Side-chain changes in a nanobody against an AlkB homolog

The starting design is a 119-residue nanobody modelled against strands and nearby loops of its target, the Fe2OG dioxygenase domain of an alpha-ketoglutarate-dependent AlkB homolog from Caulobacter vibrioides.

Target sequence: PPDSCLVNLYRDGARMGLHQDRDEADPRFPVLSISLGDTAVFRIGGVNRKDPTRSLRLASGDVCRLLGPARLAFHGVDRILPGSSSLVPGGGRINLTLRRAR

Starting design: QVQLQESGGGLVQPGGSLRLSCAASGFTLSDYLMYWVRQAPEKGLEWVSTISESGSETTYKDSVKGRFTVSRDNAKNTLYLQMNSLKPEDAAQYYCARIDLENPNTGYRGQGTQVTVSS

Modelled complex:
């Protein structure tokens, strides 16, 4: 079966609140998240909405491999750091989400 | 009809080189950011490289930096991936794909081209 690629674009001022990808994920298969363009301040917590969270910076070219419990963790994007890349016309960050077929 | 056709794969020895091509039809290549991905059975789908619309900005997966060069010839509507110093871990089916910032989930990829590196 074909693998899928989802593209999300974040412009300056964009954020994504904490959410969980439970309906789209089969926990047996890893999900790859590739950050391109401007750096994002990414937030990740636990499997419960009220679990403690922590933040990290994802710069252009950074790859996150999400396996097991991390696939079900609440996560979001707090903000984009404008001007850290010229890849995206008009500024912004792209996230590529790649899902293995098996 | 939007189509992407990859070519240039083959069998090479470790340390060898290949140049992959991605011929675009049905759209103007210079209007889109383009990227290369690859798929091998044990690793699944991996991002390799991204190139801006003009070709002025490129980004690479760390393990290929300094060995691979993505480029584009917008007059020929063609994207390229020059792969030097090939390693067994580079063996995969390689695909090009476009990013449509106005319609992100409508991107296309071709059938791919196989790169095999003998050990």
């Amino acid at each position: 079966p074909p693998d899928s690629c989802l593209v999300n674009l974040y412009r300056d001022g964009a954020r994504m609140g904490l959410h969980q990808d439970r309906d789209e994920a089969d926990p047996r298969f890893p999900v790859l998240s590739i950050s391109l363009g401007d750096t994002a301040v990414f937030r990740i917590g636990g499997v419960n909405r009220k679990d403690p969270t922590r933040s990290l910076r994802l710069a252009s070219g950074d790859v996150c491999r999400l396996l097991g419990p991390a696939r079900l963790a609440f996560h979001g994007v707090d903000r984009i750091l404008p001007g850290s890349s010229s890849l995206v016309p008009g500024g912004g960050r792209i996230n590529l989400t790649l899902r293995r077929a098996r | 009809q939007v189509q992407l056709q990859e070519s240039g794969g083959g069998l090479v020895q470790p340390g060898g080189s290949l140049r992959l091509s991605c011929a675009a039809s049905g759209f103007t290549l210079s209007d889109y950011l383009m990227y290369w991905v690859r798929q091998a059975p044990e690793k699944g789908l991996e991002w390799v490289s991204t190139i801006s619309e003009s070709g002025s900005e490129t980004t690479y997966k760390d393990s290929v930096k300094g060995r691979f060069t993505v480029s584009r010839d917008n007059a020929k509507n063609t994207l390229y991936l020059q792969m030097n110093s090939l390693k067994p871990e580079d063996a995969a089916q390689y695909y090009c794909a476009r990013i449509d910032l106005e319609n992100p989930n409508t991107g296309y990829r071709g059938q791919g081209t196989q790169v095999t590196v003998s050990s």

Numbering runs sequentially along each chain, without an antibody scheme, and residues belong to the binder unless marked as the target's.

The interface is mostly hydrophobic. Framework W47 lies against target I34, L36, G61 and V63, and L45 against target L98. In CDR1, L33 meets target L87 and Y35 meets target L96. In CDR2, T50 and T59 share target L36, T50 and E57 touch target L87, and E57 hydrogen-bonds to target S86. CDR3 sets I99 on target L96, L101 on target L9 and I94, and P104 on target V7.

All structures and binding effects here are computed, and none has been tested by experiment. Each design is made from, and compared with, the best so far, called the parent.

1. S52G and G107T together increase predicted affinity, and both are carried forward. Position 52 only grazes target L87 before and after, while T107 brushes target C5 where glycine had no steady partner. Such light contacts explain little, and neither change can be credited alone.

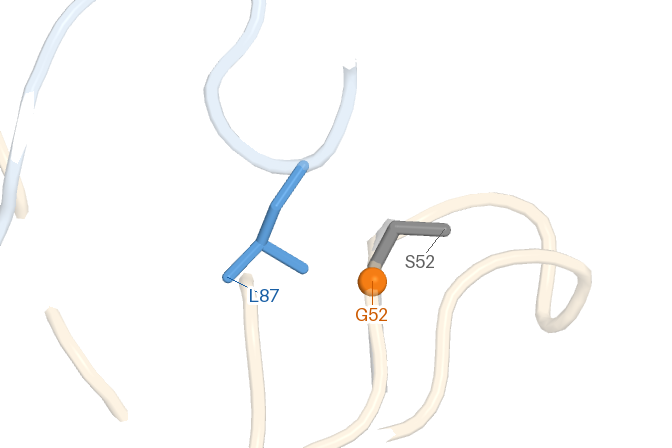
S52G beside target L87, with the old side chain in gray, the new in orange and target residues in blue. Only one of the repeated predictions is pictured each time, with dashes for its possible hydrogen bonds; the description keeps to bonds found in a majority of the models.

2. Y35P is predicted to bind far more weakly. The tyrosine rests on target C5 and L96, whereas the proline design cannot be placed reliably. Proline removes the aromatic ring and a backbone NH, so it may cost both packing and local structure.

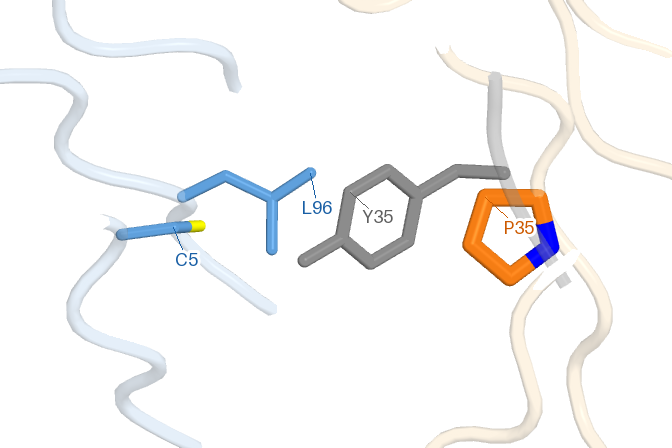
Y35P with target C5 and L96.

3. L33F is far inferior by the score. Leucine lies against target L87, and with phenylalanine the binder's position becomes uncertain. The larger, rigid ring may not fit beside this target loop.

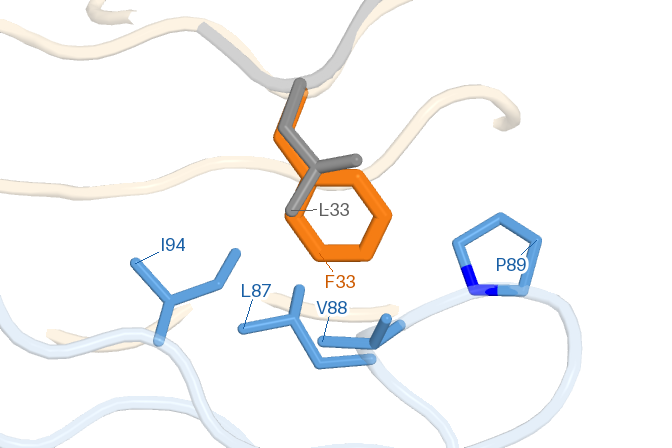
L33F laid onto the parent's pose, near target L87, V88, P89 and I94.

4. With T59M and L101F, predicted affinity decreases. M59 keeps target L36 and adds target S60, while F101 keeps target L9 and I94 and adds target V7. Elsewhere, R109 gains target P2, but W47 loses target L36. The added bulk may disturb existing packing, though either change could be responsible.

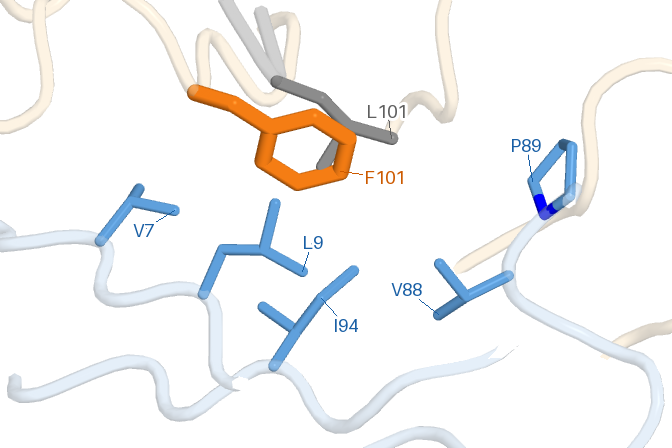
L101F among target V7, L9, V88, P89 and I94.

5. Combining L33F with P104L decreases predicted affinity sharply. The parent's L33 and P104 meet target L87 and V7 respectively, but this design has no dependable placement. L33F alone already causes a large loss, so little can be inferred about P104L.

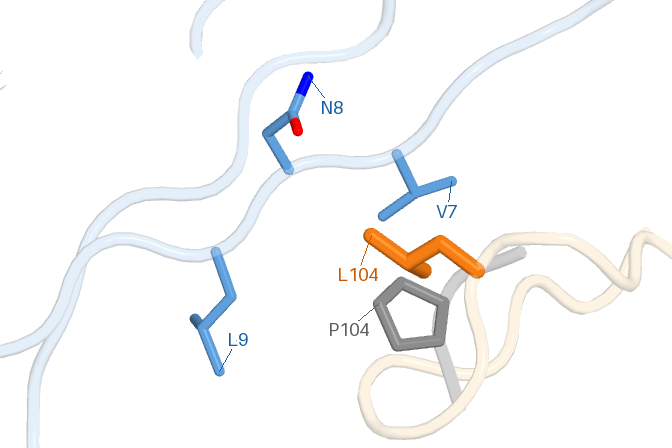
P104L laid onto the parent's pose, with target V7, N8 and L9.

6. Y35W is predicted to bind much more weakly. Tryptophan retains tyrosine's contact with target L96 but loses target C5, and I99 comes off target I94. Taken with Y35P, this suggests that the site needs tyrosine's particular shape.

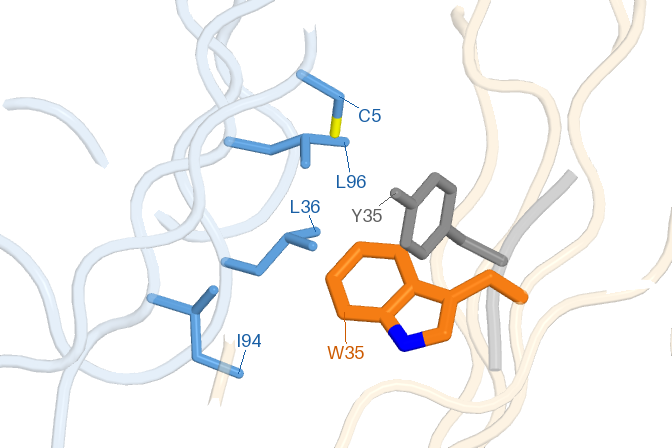
Y35W with target C5, L36, I94 and L96.

7. E57L is far inferior by the score. Glutamate hydrogen-bonds to target S86 and lies against target S86 and L87. Leucine's side chain cannot make that bond, which may be why no convincing complex emerges.

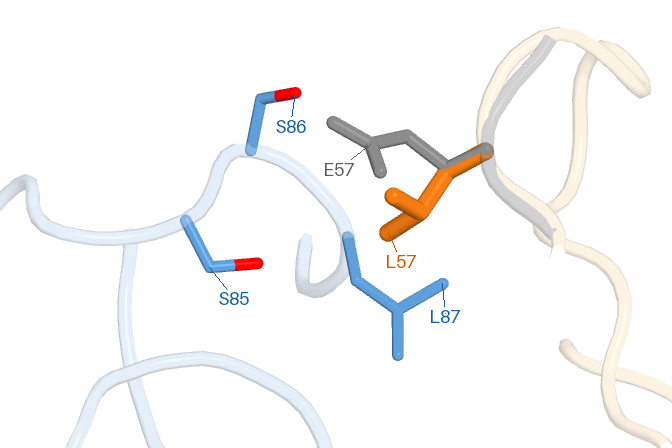
E57L laid onto the parent's pose, beside target S85, S86 and L87.

8. I99V decreases predicted affinity. Isoleucine sits against target I94, whereas valine, one carbon smaller, only skims target V7, I94 and L96. This hydrophobic patch appears to need the extra reach.

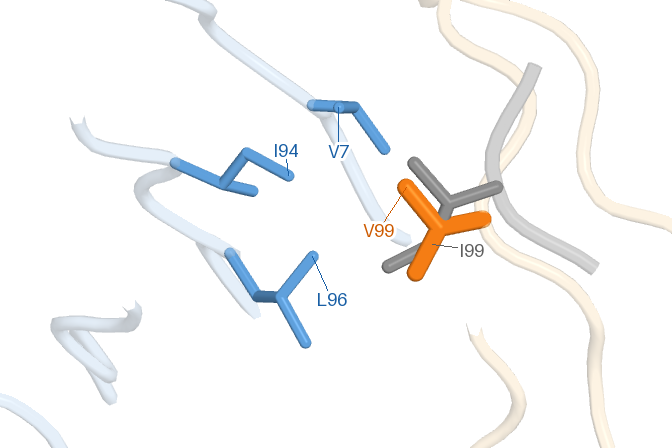
I99V with target V7, I94 and L96.

9. E53S is predicted to bind more tightly, and this design becomes the parent. Glutamate rests on target P89, while serine scarcely reaches it and L101 now packs there. That exchange may help, but the contacts do not establish the cause.

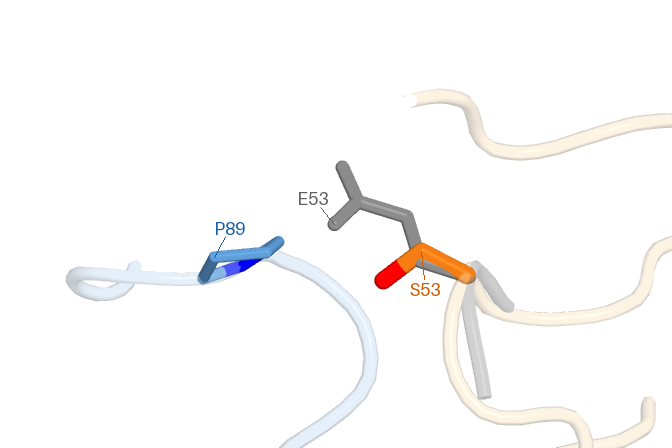
E53S beside target P89.

10. N105M is inferior by the score. Asparagine only grazes target L6 and V7, whereas methionine presses on target S4 and L6, and the binder shifts. L45 gains target P2 and L98, and Y95 gains target P1. However, Y35 leaves target C5, and the parent's hydrogen bonds from Q39 to target D3 and from the E42 backbone to target R100 disappear. The new packing apparently fails to repay these losses.

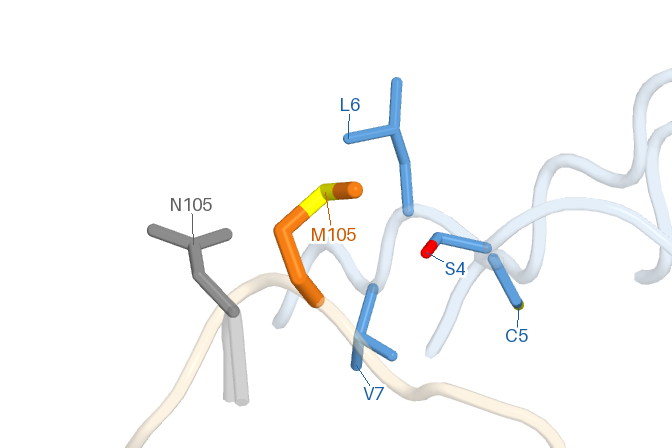
N105M with target S4, C5, L6 and V7.

11. With L33I, predicted affinity increases, and the change is carried forward. Both isomers lie against target L87, and T59 loosens from target L36, so the contacts do not explain the gain. Branching nearer the backbone may simply fit this site better.

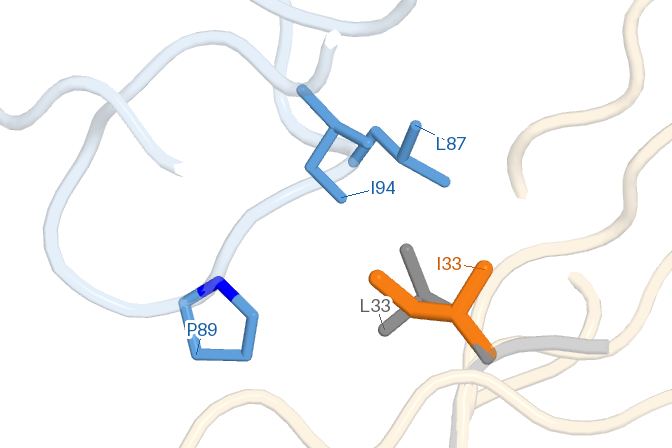
L33I near target L87, P89 and I94.

12. E57Q is predicted to bind far more weakly. In this parent, E57 hydrogen-bonds to target S85 and S86 and to the backbone of target S86 and L87, while resting against the latter. The glutamine design cannot be positioned with confidence. Because its side chain is similar in size but neutral, the charged carboxylate is probably what this loop requires.

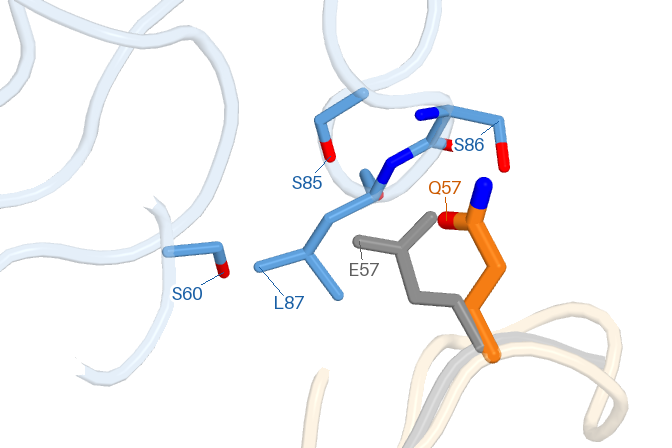
E57Q laid onto the parent's pose, with target S60, S85, S86 and L87.

13. N105G leaves predicted affinity about the same, and the parent stays. Glycine, like asparagine, only brushes target L6 and V7, although I99 gains target V7. The asparagine side chain seems to contribute little.

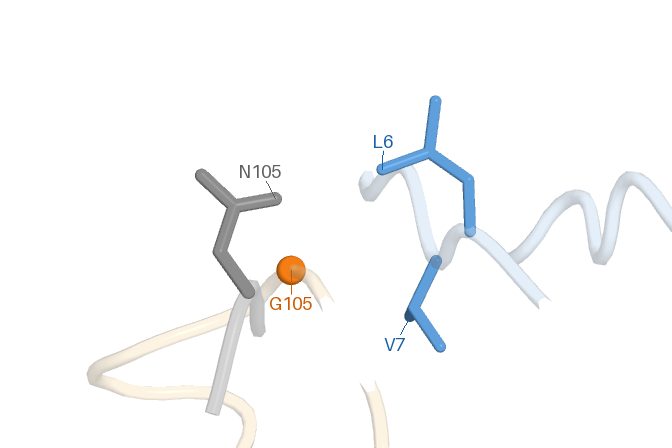
N105G beside target L6 and V7.

14. P104L on its own decreases predicted affinity. Proline sits on target V7, but leucine meets target L9 instead and the binder moves. As with N105M, L45 and Y95 gain packing, while Y35 loses target C5 and the Q39 and E42 hydrogen bonds break. Proline's compact ring may help hold the parent's orientation.

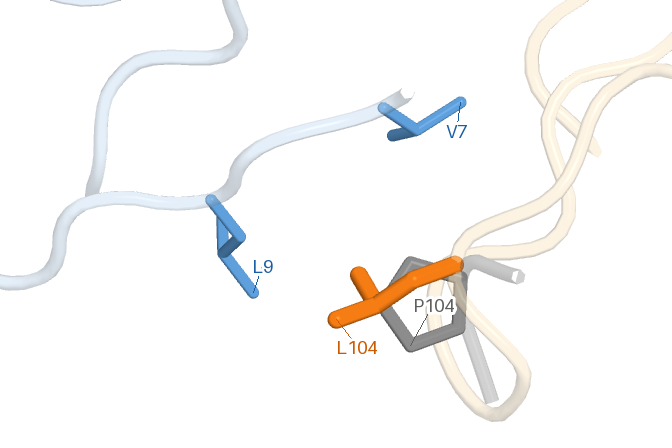
P104L with target V7 and L9.

15. E57I is much inferior by the score. Glutamate's hydrogen bonds to target S85 through L87 give way to an uncertain binding mode. Isoleucine could suit target L87 chemically, but its side chain offers nothing to the loop's polar groups.

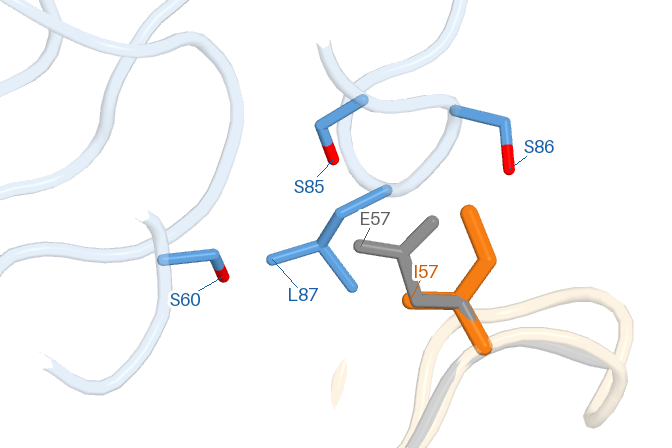
E57I laid onto the parent's pose, with target S60, S85, S86 and L87.

16. With E57T, predicted affinity decreases greatly, and the modelled complex is unreliable. Threonine can hydrogen-bond, but it is uncharged and probably too short to reproduce glutamate's hold on target S85 through L87.

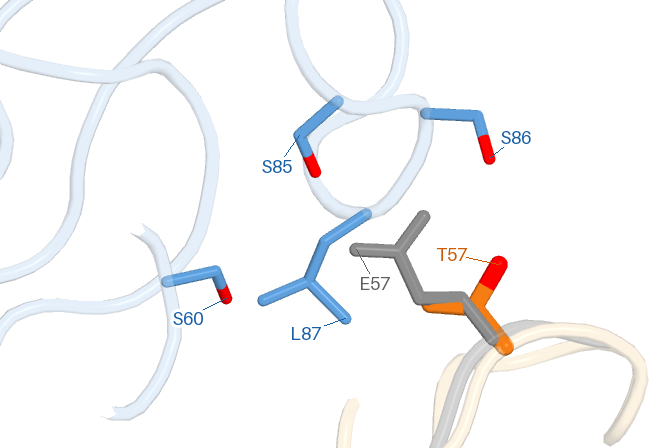
E57T laid onto the parent's pose, near target S60, S85, S86 and L87.

17. S53E is about equal to the parent by the score, so serine stays. Restoring glutamate turns a light touch on target P89 back into packing. Serine's advantage in design 9 may therefore depend on its surroundings, which now include I33.

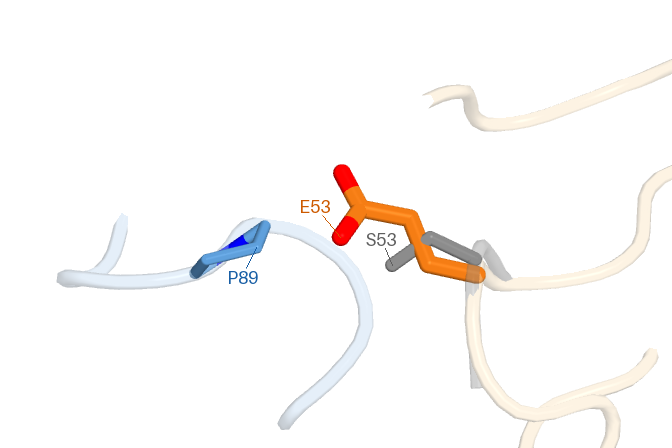
S53E beside target P89.

18. The design with T50I and T59S is predicted to bind far more weakly. Position 50 still meets target L36, while position 59 loses its faint contact there and still grazes target S60 and G61. I33 gains target V88, but W47 loses target V63 and P104 loses target V7. The disturbance seems to spread across the interface, and neither change can be blamed alone.

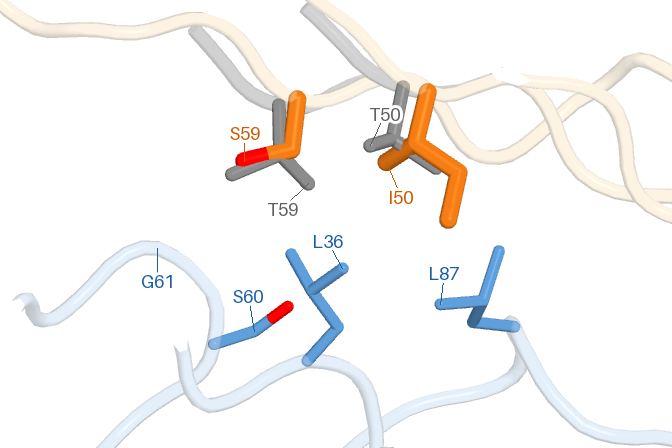
T50I and T59S with target L36, S60, G61 and L87.

19. E57F with P104F is far inferior by the score. The parent holds target S85 through L87 with E57 and target V7 with P104, whereas this design finds no trustworthy placement. Losing glutamate could suffice, given the other changes at 57, but the effects are not separated.

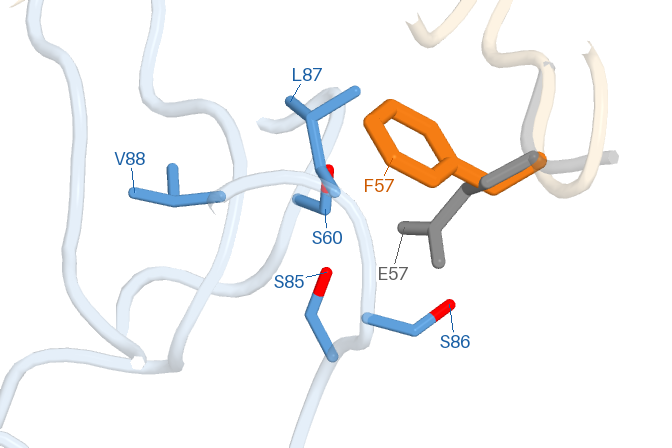
E57F laid onto the parent's pose, with target S60, S85, S86, L87 and V88.

The best overall is design 11, carrying L33I, S52G, E53S and G107T. It is predicted to bind far more tightly than the start, with moderate confidence in the modelled interface.

Final design: QVQLQESGGGLVQPGGSLRLSCAASGFTLSDYIMYWVRQAPEKGLEWVSTIGSSGSETTYKDSVKGRFTVSRDNAKNTLYLQMNSLKPEDAAQYYCARIDLENPNTTYRGQGTQVTVSS

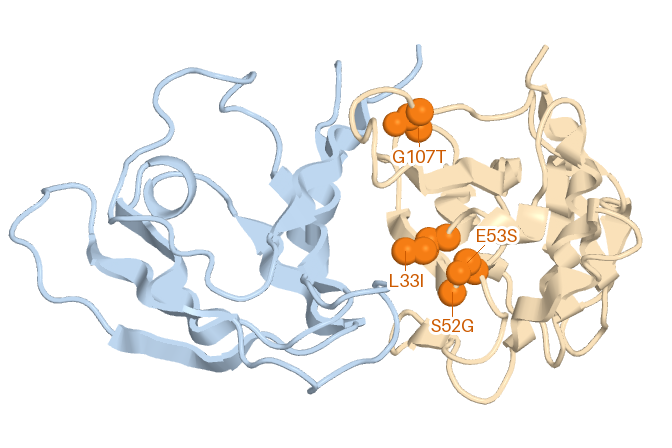
The final complex, with the target in pale blue, the binder in pale orange and side chains that differ from the start as orange spheres.

Against this target, the predictions favor a closely fitted hydrophobic surface with a polar anchor. The anchor is E57 on target S85 through L87, where every replacement tried, even glutamine, is very costly. The target's strands are covered by tyrosine at 35, isoleucine at 99 and proline at 104, each preferred to its tested alternatives, along with W47, T50 and L101, whose separate contributions are untested. Target L87 favors an aliphatic side chain at 33, with isoleucine the best of those tried.

Position 53 tolerates serine or glutamate, and 105 asparagine or glycine. The predictions disfavor larger rings at 33 and 35, a shorter side chain at 99, and bulkier hydrophobic residues at 104 or 105 that gain packing while giving up the framework's hydrogen bonds to target D3 and R100.